User: What surface does this 67-residue minibinder cover? The target is a ParE-like toxin domain-containing protein from a Campylobacterales type II toxin-antitoxin system.

Target: MIFKEEFHPKIKSDLKQIDKGVVEKIKILHLNNILQDPCRYEPLKGSLSNLYSYHFRENKVEYRIAYEVKEETVIFYYMIGKRENLYKNIETRI

Starting binder: QSAQQAAFLAMFYAMYQKMLEEATSPKEKKKAEKLYKQLVKSYLANQAQQEEREKERKKEKKEEKNQ

Here is the predicted structure of the unmutated complex.
């Protein structure tokens, strides 16, 4: 199954706040892991349980990528950021 | 273990070889080597972390089922 990727407009600003070396790894490694098996990772809890959170650690910093799989054909990325920023801000993007 | 891991490692090596072909200085070649080593190391560490998280999620689901 092939997925199309779509990005929330604020993902651009999310990436600007992340070290460029880490951004490169997000693009090369982490987004590709999600594409290979998008339903493998952690569902968010509560009212956001239709979303997934992909967790990774780079340079001793904990990051999250929040996304949704729509109609089994589209991956929509809502947010990329440090762990604490995701839980504070994700609701503004739903 | 898998074809997926082999594909990622092959992609990293191909990127590295392309950067070496395009490099015009020893500094650019060293940068290419550093990036390649970092990608391999990050990939392997990340896969171990994802496997550990997946095992923990499966353990939690199994315990819920048994309650």
């Amino acid at each position: 199954m092939i997925f199309k990727e779509e990005f929330h407009p604020k993902i651009k600003s999310d990436l600007k706040q992340i070290d460029k070396g880490v951004v490169e790894k997000i693009k090369i490694l982490h987004l590709n892991n999600i594409l290979q098996d998008p339903c493998r990772y952690e569902p968010l809890k509560g009212s956001l349980s239709n979303l997934y959170s992909y967790h990774f650690r780079e340079n001793k910093v904990e990051y999250r990528i929040a996304y949704e799989v729509k109609e089994e054909t589209v991956i929509f990325y809502y947010m990329i950021g440090k762990r604490e920023n995701l839980y504070k801000n994700i609701e503004t993007r739903i | 273990q898998s074809a997926q891991q082999a594909a990622f490692l092959a992609m990293f090596y191909a990127m590295y070889q392309k950067m070496l072909e395009e490099a015009t200085s020893p500094k650019e070649k060293k940068k290419a080597e550093k990036l390649y080593k970092q990608l391999v190391k990050s990939y392997l560490a990340n896969q171990a972390q994802q496997e550990e998280r997946e095992k923990e999620r499966k353990k939690e689901k199994k315990e819920e089922k048994n309650q």

Expert: It covers a helical stretch from Glu24 to Gln36, a loop around Arg40, and strand residues including Tyr54 and His55. All structures and binding outcomes here come from computational prediction, not experiment. Each trial is compared with the parent, the best design so far.

User: The first trial is Gln38Tyr + Ser42Trp. Binder Gln38 grazes target Lys25, and Ser42 hydrogen-bonds to target Lys25 and Glu58. Would this variant bind less well?

Expert: Yes, far less well, by prediction. No reliable pose emerges. Two bulky rings may crowd a polar spot where serine fits.

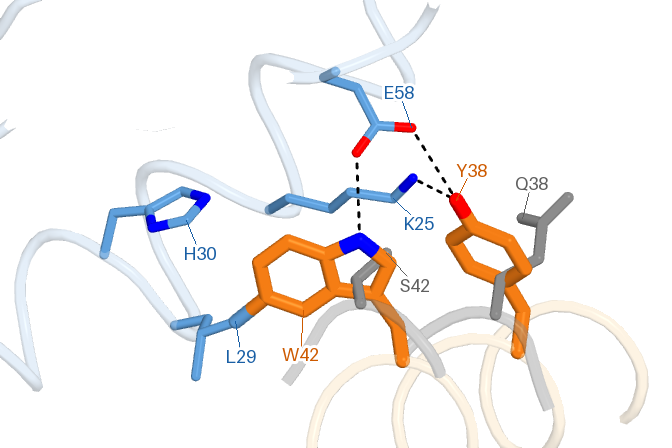
Ser42Trp and Gln38Tyr near target Lys25 and Glu58, with old side chains gray, new ones orange and target residues blue. The close-ups each come from a single predicted structure, whose polar contacts are dashed; the text goes by what most predictions agree on, which may be fewer bonds.

User: Could Met11Leu + Phe12Asn + Leu35Tyr + Ser42Gly boost binding? Met11 brushes target Ile28 and Asn32, Phe12 rests on Ile28, Leu35 on Glu24, and Ser42 bonds to Lys25 and Glu58.

Expert: No, predicted binding falls sharply, with no dependable placement. Losing the phenyl ring and serine hydroxyl could both matter.

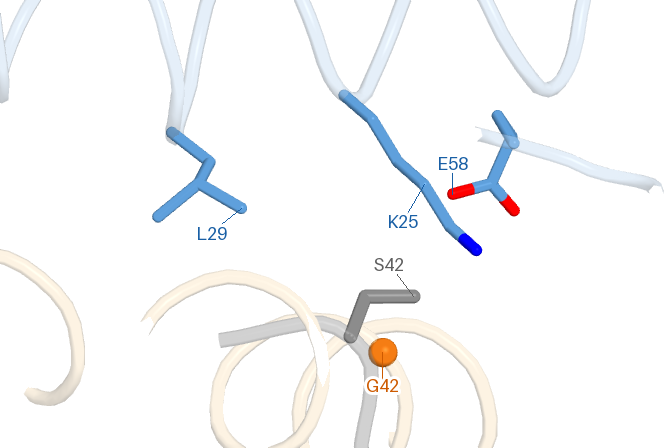
Ser42Gly beside target Lys25, Leu29 and Glu58.

User: Is Gln38Asp + Arg57Lys likely to be harmful? Gln38 skims target Lys25, while binder Arg57 engages the target's Arg40 backbone, Tyr41 and Glu42.

Expert: No, it is predicted to be neutral, so the parent stays. Asp38 forms a salt bridge with Lys25, but Lys57 only brushes the loop. Gain and loss may cancel.

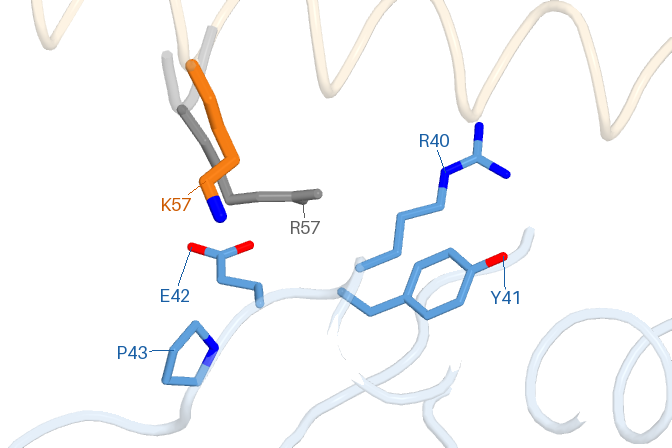
Arg57Lys beside target Arg40, Tyr41 and Glu42.

User: Is binding worse or better with Gln4Asn + Gln38Glu? The glutamines lightly touch target Gln36 and Lys25, respectively.

Expert: Better, as modelled, and this becomes the parent. Asn4 settles against Gln36, and Glu38 pairs with the positive Lys25. Either could supply the gain.

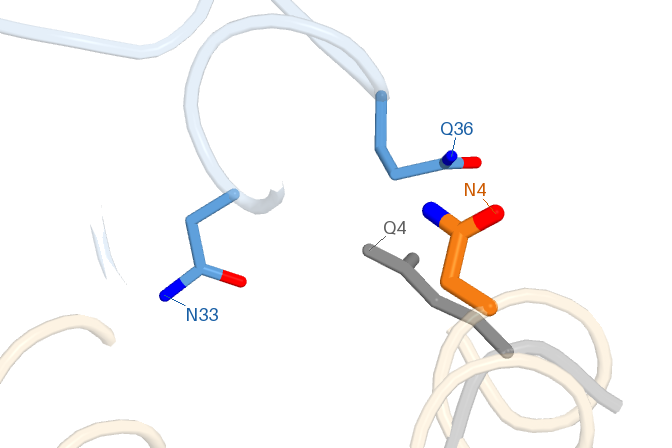
Gln4Asn beside target Asn33 and Gln36.

User: Does Asn4Leu + Tyr43Leu + Gln50Leu + Glu54Lys improve recognition? Asn4 meets target Gln36, Tyr43 meets Leu29, Gln50 touches Tyr41, Tyr54 and the His55 backbone, and Glu54 pairs with Arg40.

Expert: No, predicted recognition worsens greatly, leaving no trustworthy pose. Lys54 could repel Arg40, and leucine cannot make Gln50's side-chain hydrogen bond, though neither effect is isolated.

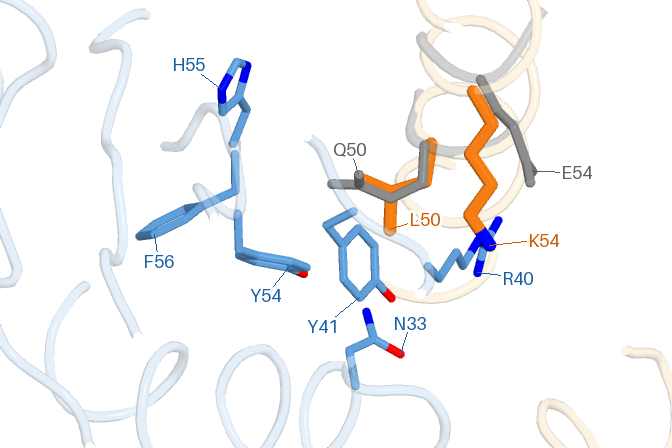
Gln50Leu and Glu54Lys, overlaid on the parent's pose, near target Arg40, Tyr41 and His55.

User: Binder Phe8 lies against target Leu29, Asn32, Asn33 and Gln36. Would Phe8Met bind less well?

Expert: No, it is expected to bind better, and is carried forward. Met8 keeps Leu29, Asn32 and Gln36, while binder Asn4 gains a backbone hydrogen bond with Gln36. A flexible, nonpolar chain probably fits here better than a rigid ring.

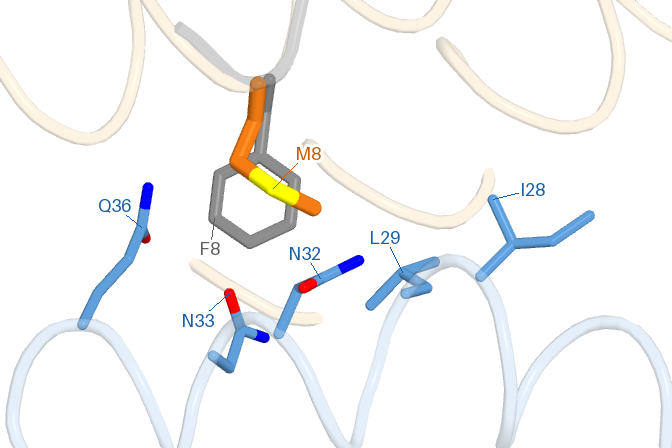
Phe8Met among target Leu29, Asn32, Asn33 and Gln36.

User: Could Phe12Tyr + Met15Gln strengthen binding? Both original residues rest on target Ile28.

Expert: No, computed binding drops steeply. Tyr12 hydrogen-bonds to Ile28's backbone, Gln15 loses steady contact, and binder Met8 leaves target Leu29. Added polarity may disturb this hydrophobic patch.

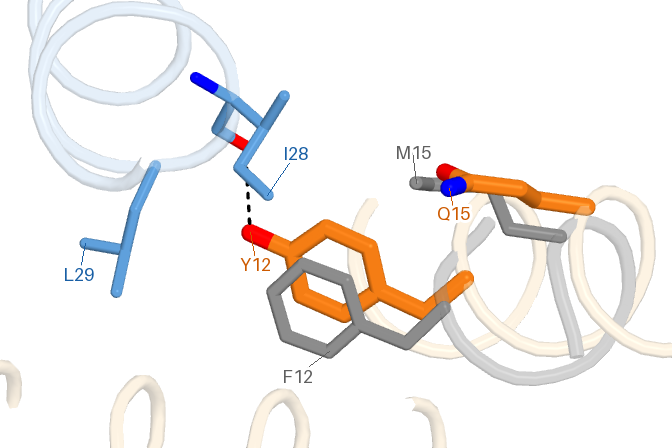
Phe12Tyr and Met15Gln beside target Ile28 and Leu29.

User: Is Asn4His + Phe12Trp + Met15Val + Gln50Tyr likely to hurt? Asn4 binds target Gln36, Phe12 and Met15 cover Ile28, and Gln50 meets Tyr41 and His55.

Expert: Yes, it is predicted to be very harmful. No convincing pose forms, perhaps because the larger rings cannot all be accommodated.

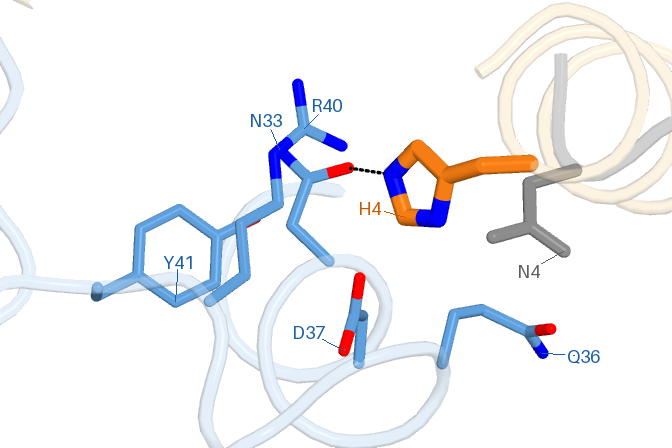
Asn4His near target Asn33, Gln36 and Asp37.

User: How does Met15Ala + Asn46His + Gln47Arg + Glu54Ile fare? Met15 touches target Ile28, Asn46 meets His30 and Tyr54, Gln47 hydrogen-bonds to Asn33, and Glu54 pairs with Arg40.

Expert: Much worse, by prediction. Ala15 still touches Ile28, and His46 bonds to Asn33, Tyr54 and the His55 backbone. But Arg47 has no steady partner and Ile54 only grazes Arg40. Removing an acid and adding a base near that arginine plausibly outweighs the new bonds.

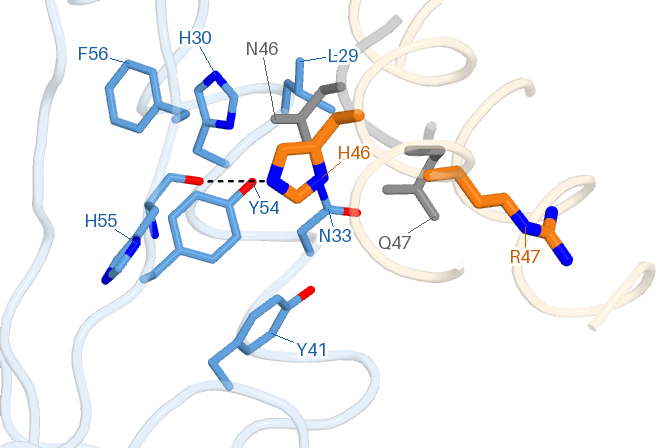
Asn46His and Gln47Arg near target Asn33, Tyr54 and His55.

User: Does Glu38Val + Gln47Leu + Arg53Gly + Glu54Asp improve recognition? Glu38 pairs with target Lys25, Gln47 with Asn33, Arg53 with His55 and Glu62, and Glu54 with Arg40.

Expert: No, modelled recognition is far poorer. Asp54 keeps its salt bridge, but Val38 hardly reaches Lys25, and Leu47 and Gly53 disengage. Those polar losses may add up, and glycine can destabilize a helix.

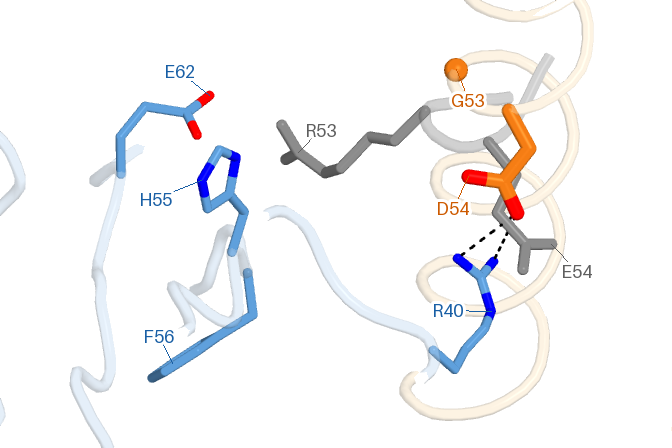
Arg53Gly and Glu54Asp near target Arg40, His55 and Glu62.

User: Met8 nestles against target Leu29, Asn32 and Gln36, and Gln49 skims target Arg57. Would Met8Lys + Gln49Leu bind less well?

Expert: Yes, predicted binding is much weaker. Lys8 loses Leu29 and only brushes its other neighbours, Leu49 makes glancing strand contacts, and binder Asn4 releases Gln36. A charge probably suits position 8 poorly, though it is not tested alone.

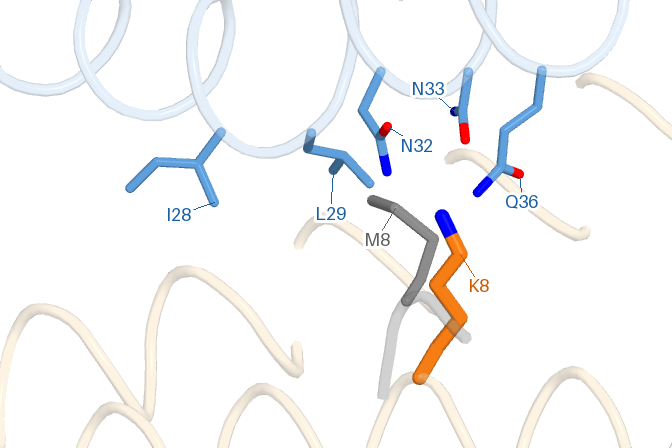
Met8Lys near target Leu29, Asn32 and Gln36.

User: Could Met15Gln + Leu35Phe boost binding? Met15 lies on target Ile28, while Leu35 now has no steady contact.

Expert: No, binding is predicted to stay level, and the parent remains. Phe35 reaches Ile28 as Gln15 withdraws, possibly trading one contact for another.

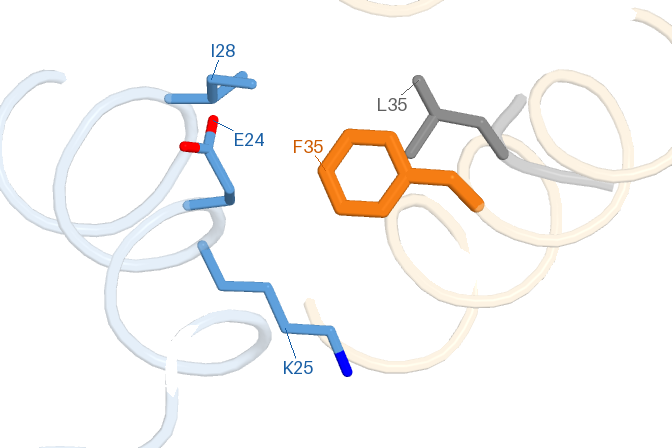
Leu35Phe near target Glu24, Lys25 and Ile28.

User: Is Leu39Arg + Glu54Met likely to be harmful? Leu39 sits on target Ile28, and Glu54 pairs with Arg40.

Expert: Yes, severely so in the prediction, with no credible pose. Putting a charge against Ile28 and removing Arg40's acidic partner could each be responsible.

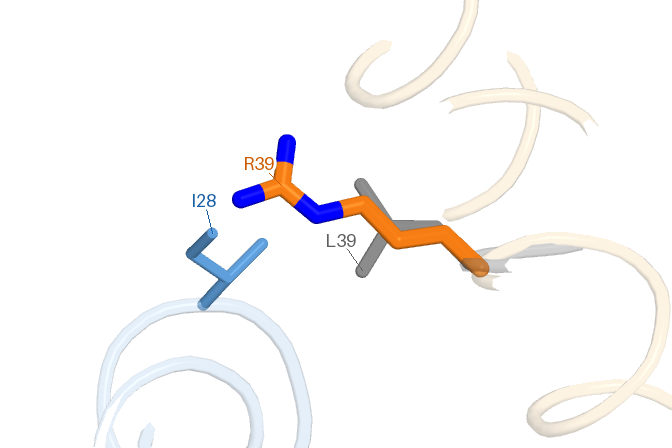
Leu39Arg, overlaid on the parent's pose, beside target Ile28.

User: Is binding worse or better with Met15Gln alone, at its contact with target Ile28?

Expert: Neither; predicted binding is about unchanged, so the parent stays. Gln15 can also lie against Ile28. This tolerance points to Phe12Tyr as the likely problem in their earlier pairing.

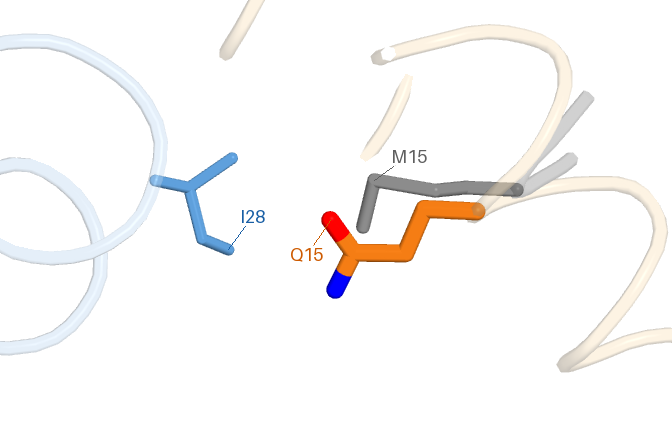
Met15Gln beside target Ile28.

User: Binder Leu39 also touches target Ile28. Does Leu39Gln improve recognition?

Expert: No, predicted recognition deteriorates badly, and no reliable pose remains. This substitution stands alone, so position 39 appears to need hydrophobic packing, consistent with the arginine variant.

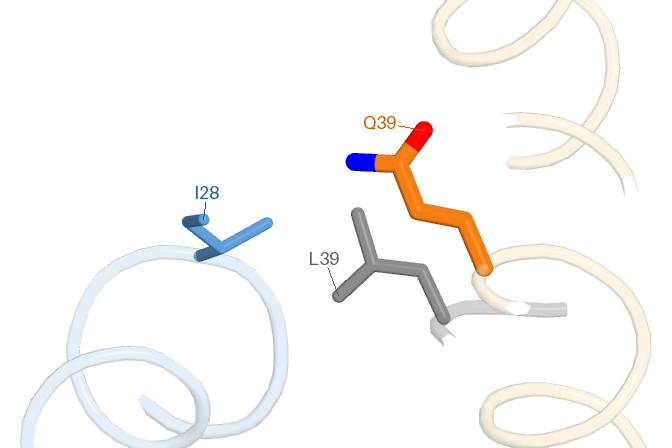
Leu39Gln beside target Ile28.

User: Would Leu35Phe + Gln47Glu bind less well? Leu35 lacks a steady partner, and Gln47 hydrogen-bonds to target Asn33.

Expert: No, it is predicted to bind better and becomes the parent. Phe35 covers target Glu24 and Ile28, and Glu47 forms a salt bridge with Arg40, although binder Glu38 loses Lys25. Phe35 brought no gain alongside Gln15, which hints at the new charge pair without isolating it.

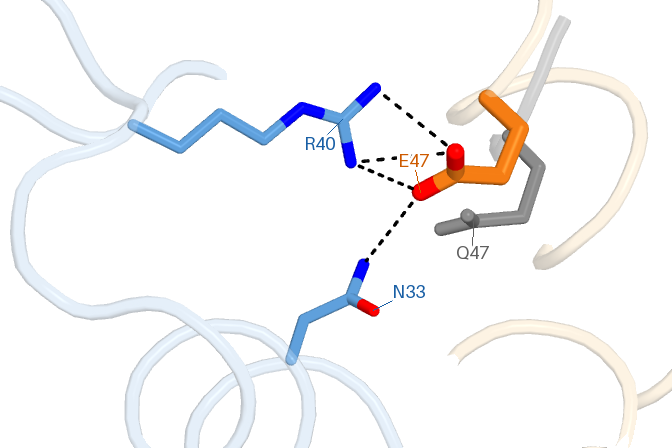
Gln47Glu near target Asn33 and Arg40.

User: Could Phe12Leu + Asn46Asp + Glu51Tyr + Arg57Glu boost binding? Phe12 covers target Ile28 and Leu29, Asn46 meets Phe56, Glu51 grazes Arg40, and binder Arg57 holds Glu42 and the Arg40 backbone.

Expert: No, expected binding falls a long way. Leu12 and Asp46 make only faint contacts, and Tyr51 and Glu57 none that persist. Reduced hydrophobic cover and repulsion from target Glu42 are plausible causes.

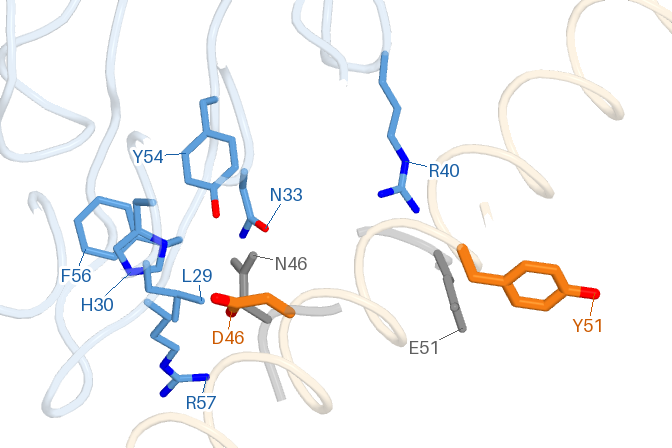
Asn46Asp and Glu51Tyr near target Arg40, Tyr54 and Phe56.

User: Is Met11Ile + Met15Gln + Gln49Glu + Lys62Gly likely to hurt? Met11 touches target Asn32, Met15 touches Ile28, Gln49 brushes target Arg57, and Lys62 has no steady contact.

Expert: No, it is predicted to help, and is kept. Ile11 and Gln15 preserve those contacts, Gly62 stays uninvolved, and Glu49 forms a salt bridge with target Arg57. That bridge is a plausible contributor, but the substitutions share the credit.

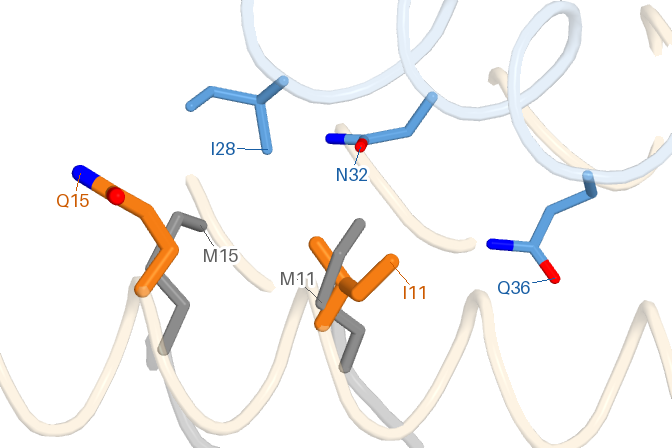
Met11Ile and Met15Gln near target Ile28 and Asn32.

User: Which design is best overall, and what does this target want?

Expert: The best carries Gln4Asn + Phe8Met + Met11Ile + Met15Gln + Leu35Phe + Gln38Glu + Gln47Glu + Gln49Glu + Lys62Gly. It has a confidently modelled interface and is predicted to bind far better than the start.

Final binder: QSANQAAMLAIFYAQYQKMLEEATSPKEKKKAEKFYKELVKSYLANEAEQEEREKERKKEKGEEKNQ

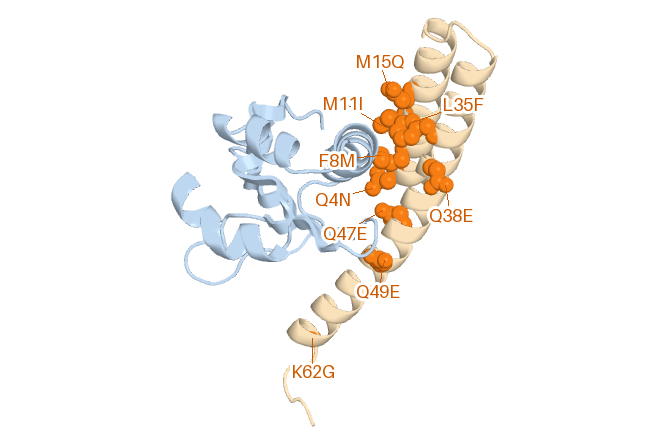
The final complex, with the target pale blue, the binder pale orange and side chains that differ from the start as orange spheres.

The predictions favor hydrophobic cover over target Ile28 and Leu29, supplied by binder Met8, Phe12, Leu39 and Tyr43. Single substitutions support methionine over phenylalanine at 8 and leucine over glutamine at 39, while 15 tolerates glutamine.

Around that patch, they favor complementary charges: binder Glu47 and Glu54 facing target Arg40, Glu49 facing target Arg57, and binder Arg57 facing target Glu42. The best design also keeps hydrogen bonds from binder Ser42 to target Lys25, Asn46 to Tyr54, and Gln50 and Arg53 to the His55 backbone.

They disfavor polar residues at 12 and 39, lysine at 8, replacing Ser42, and removing the acid at 54, though most of that evidence comes from combined substitutions.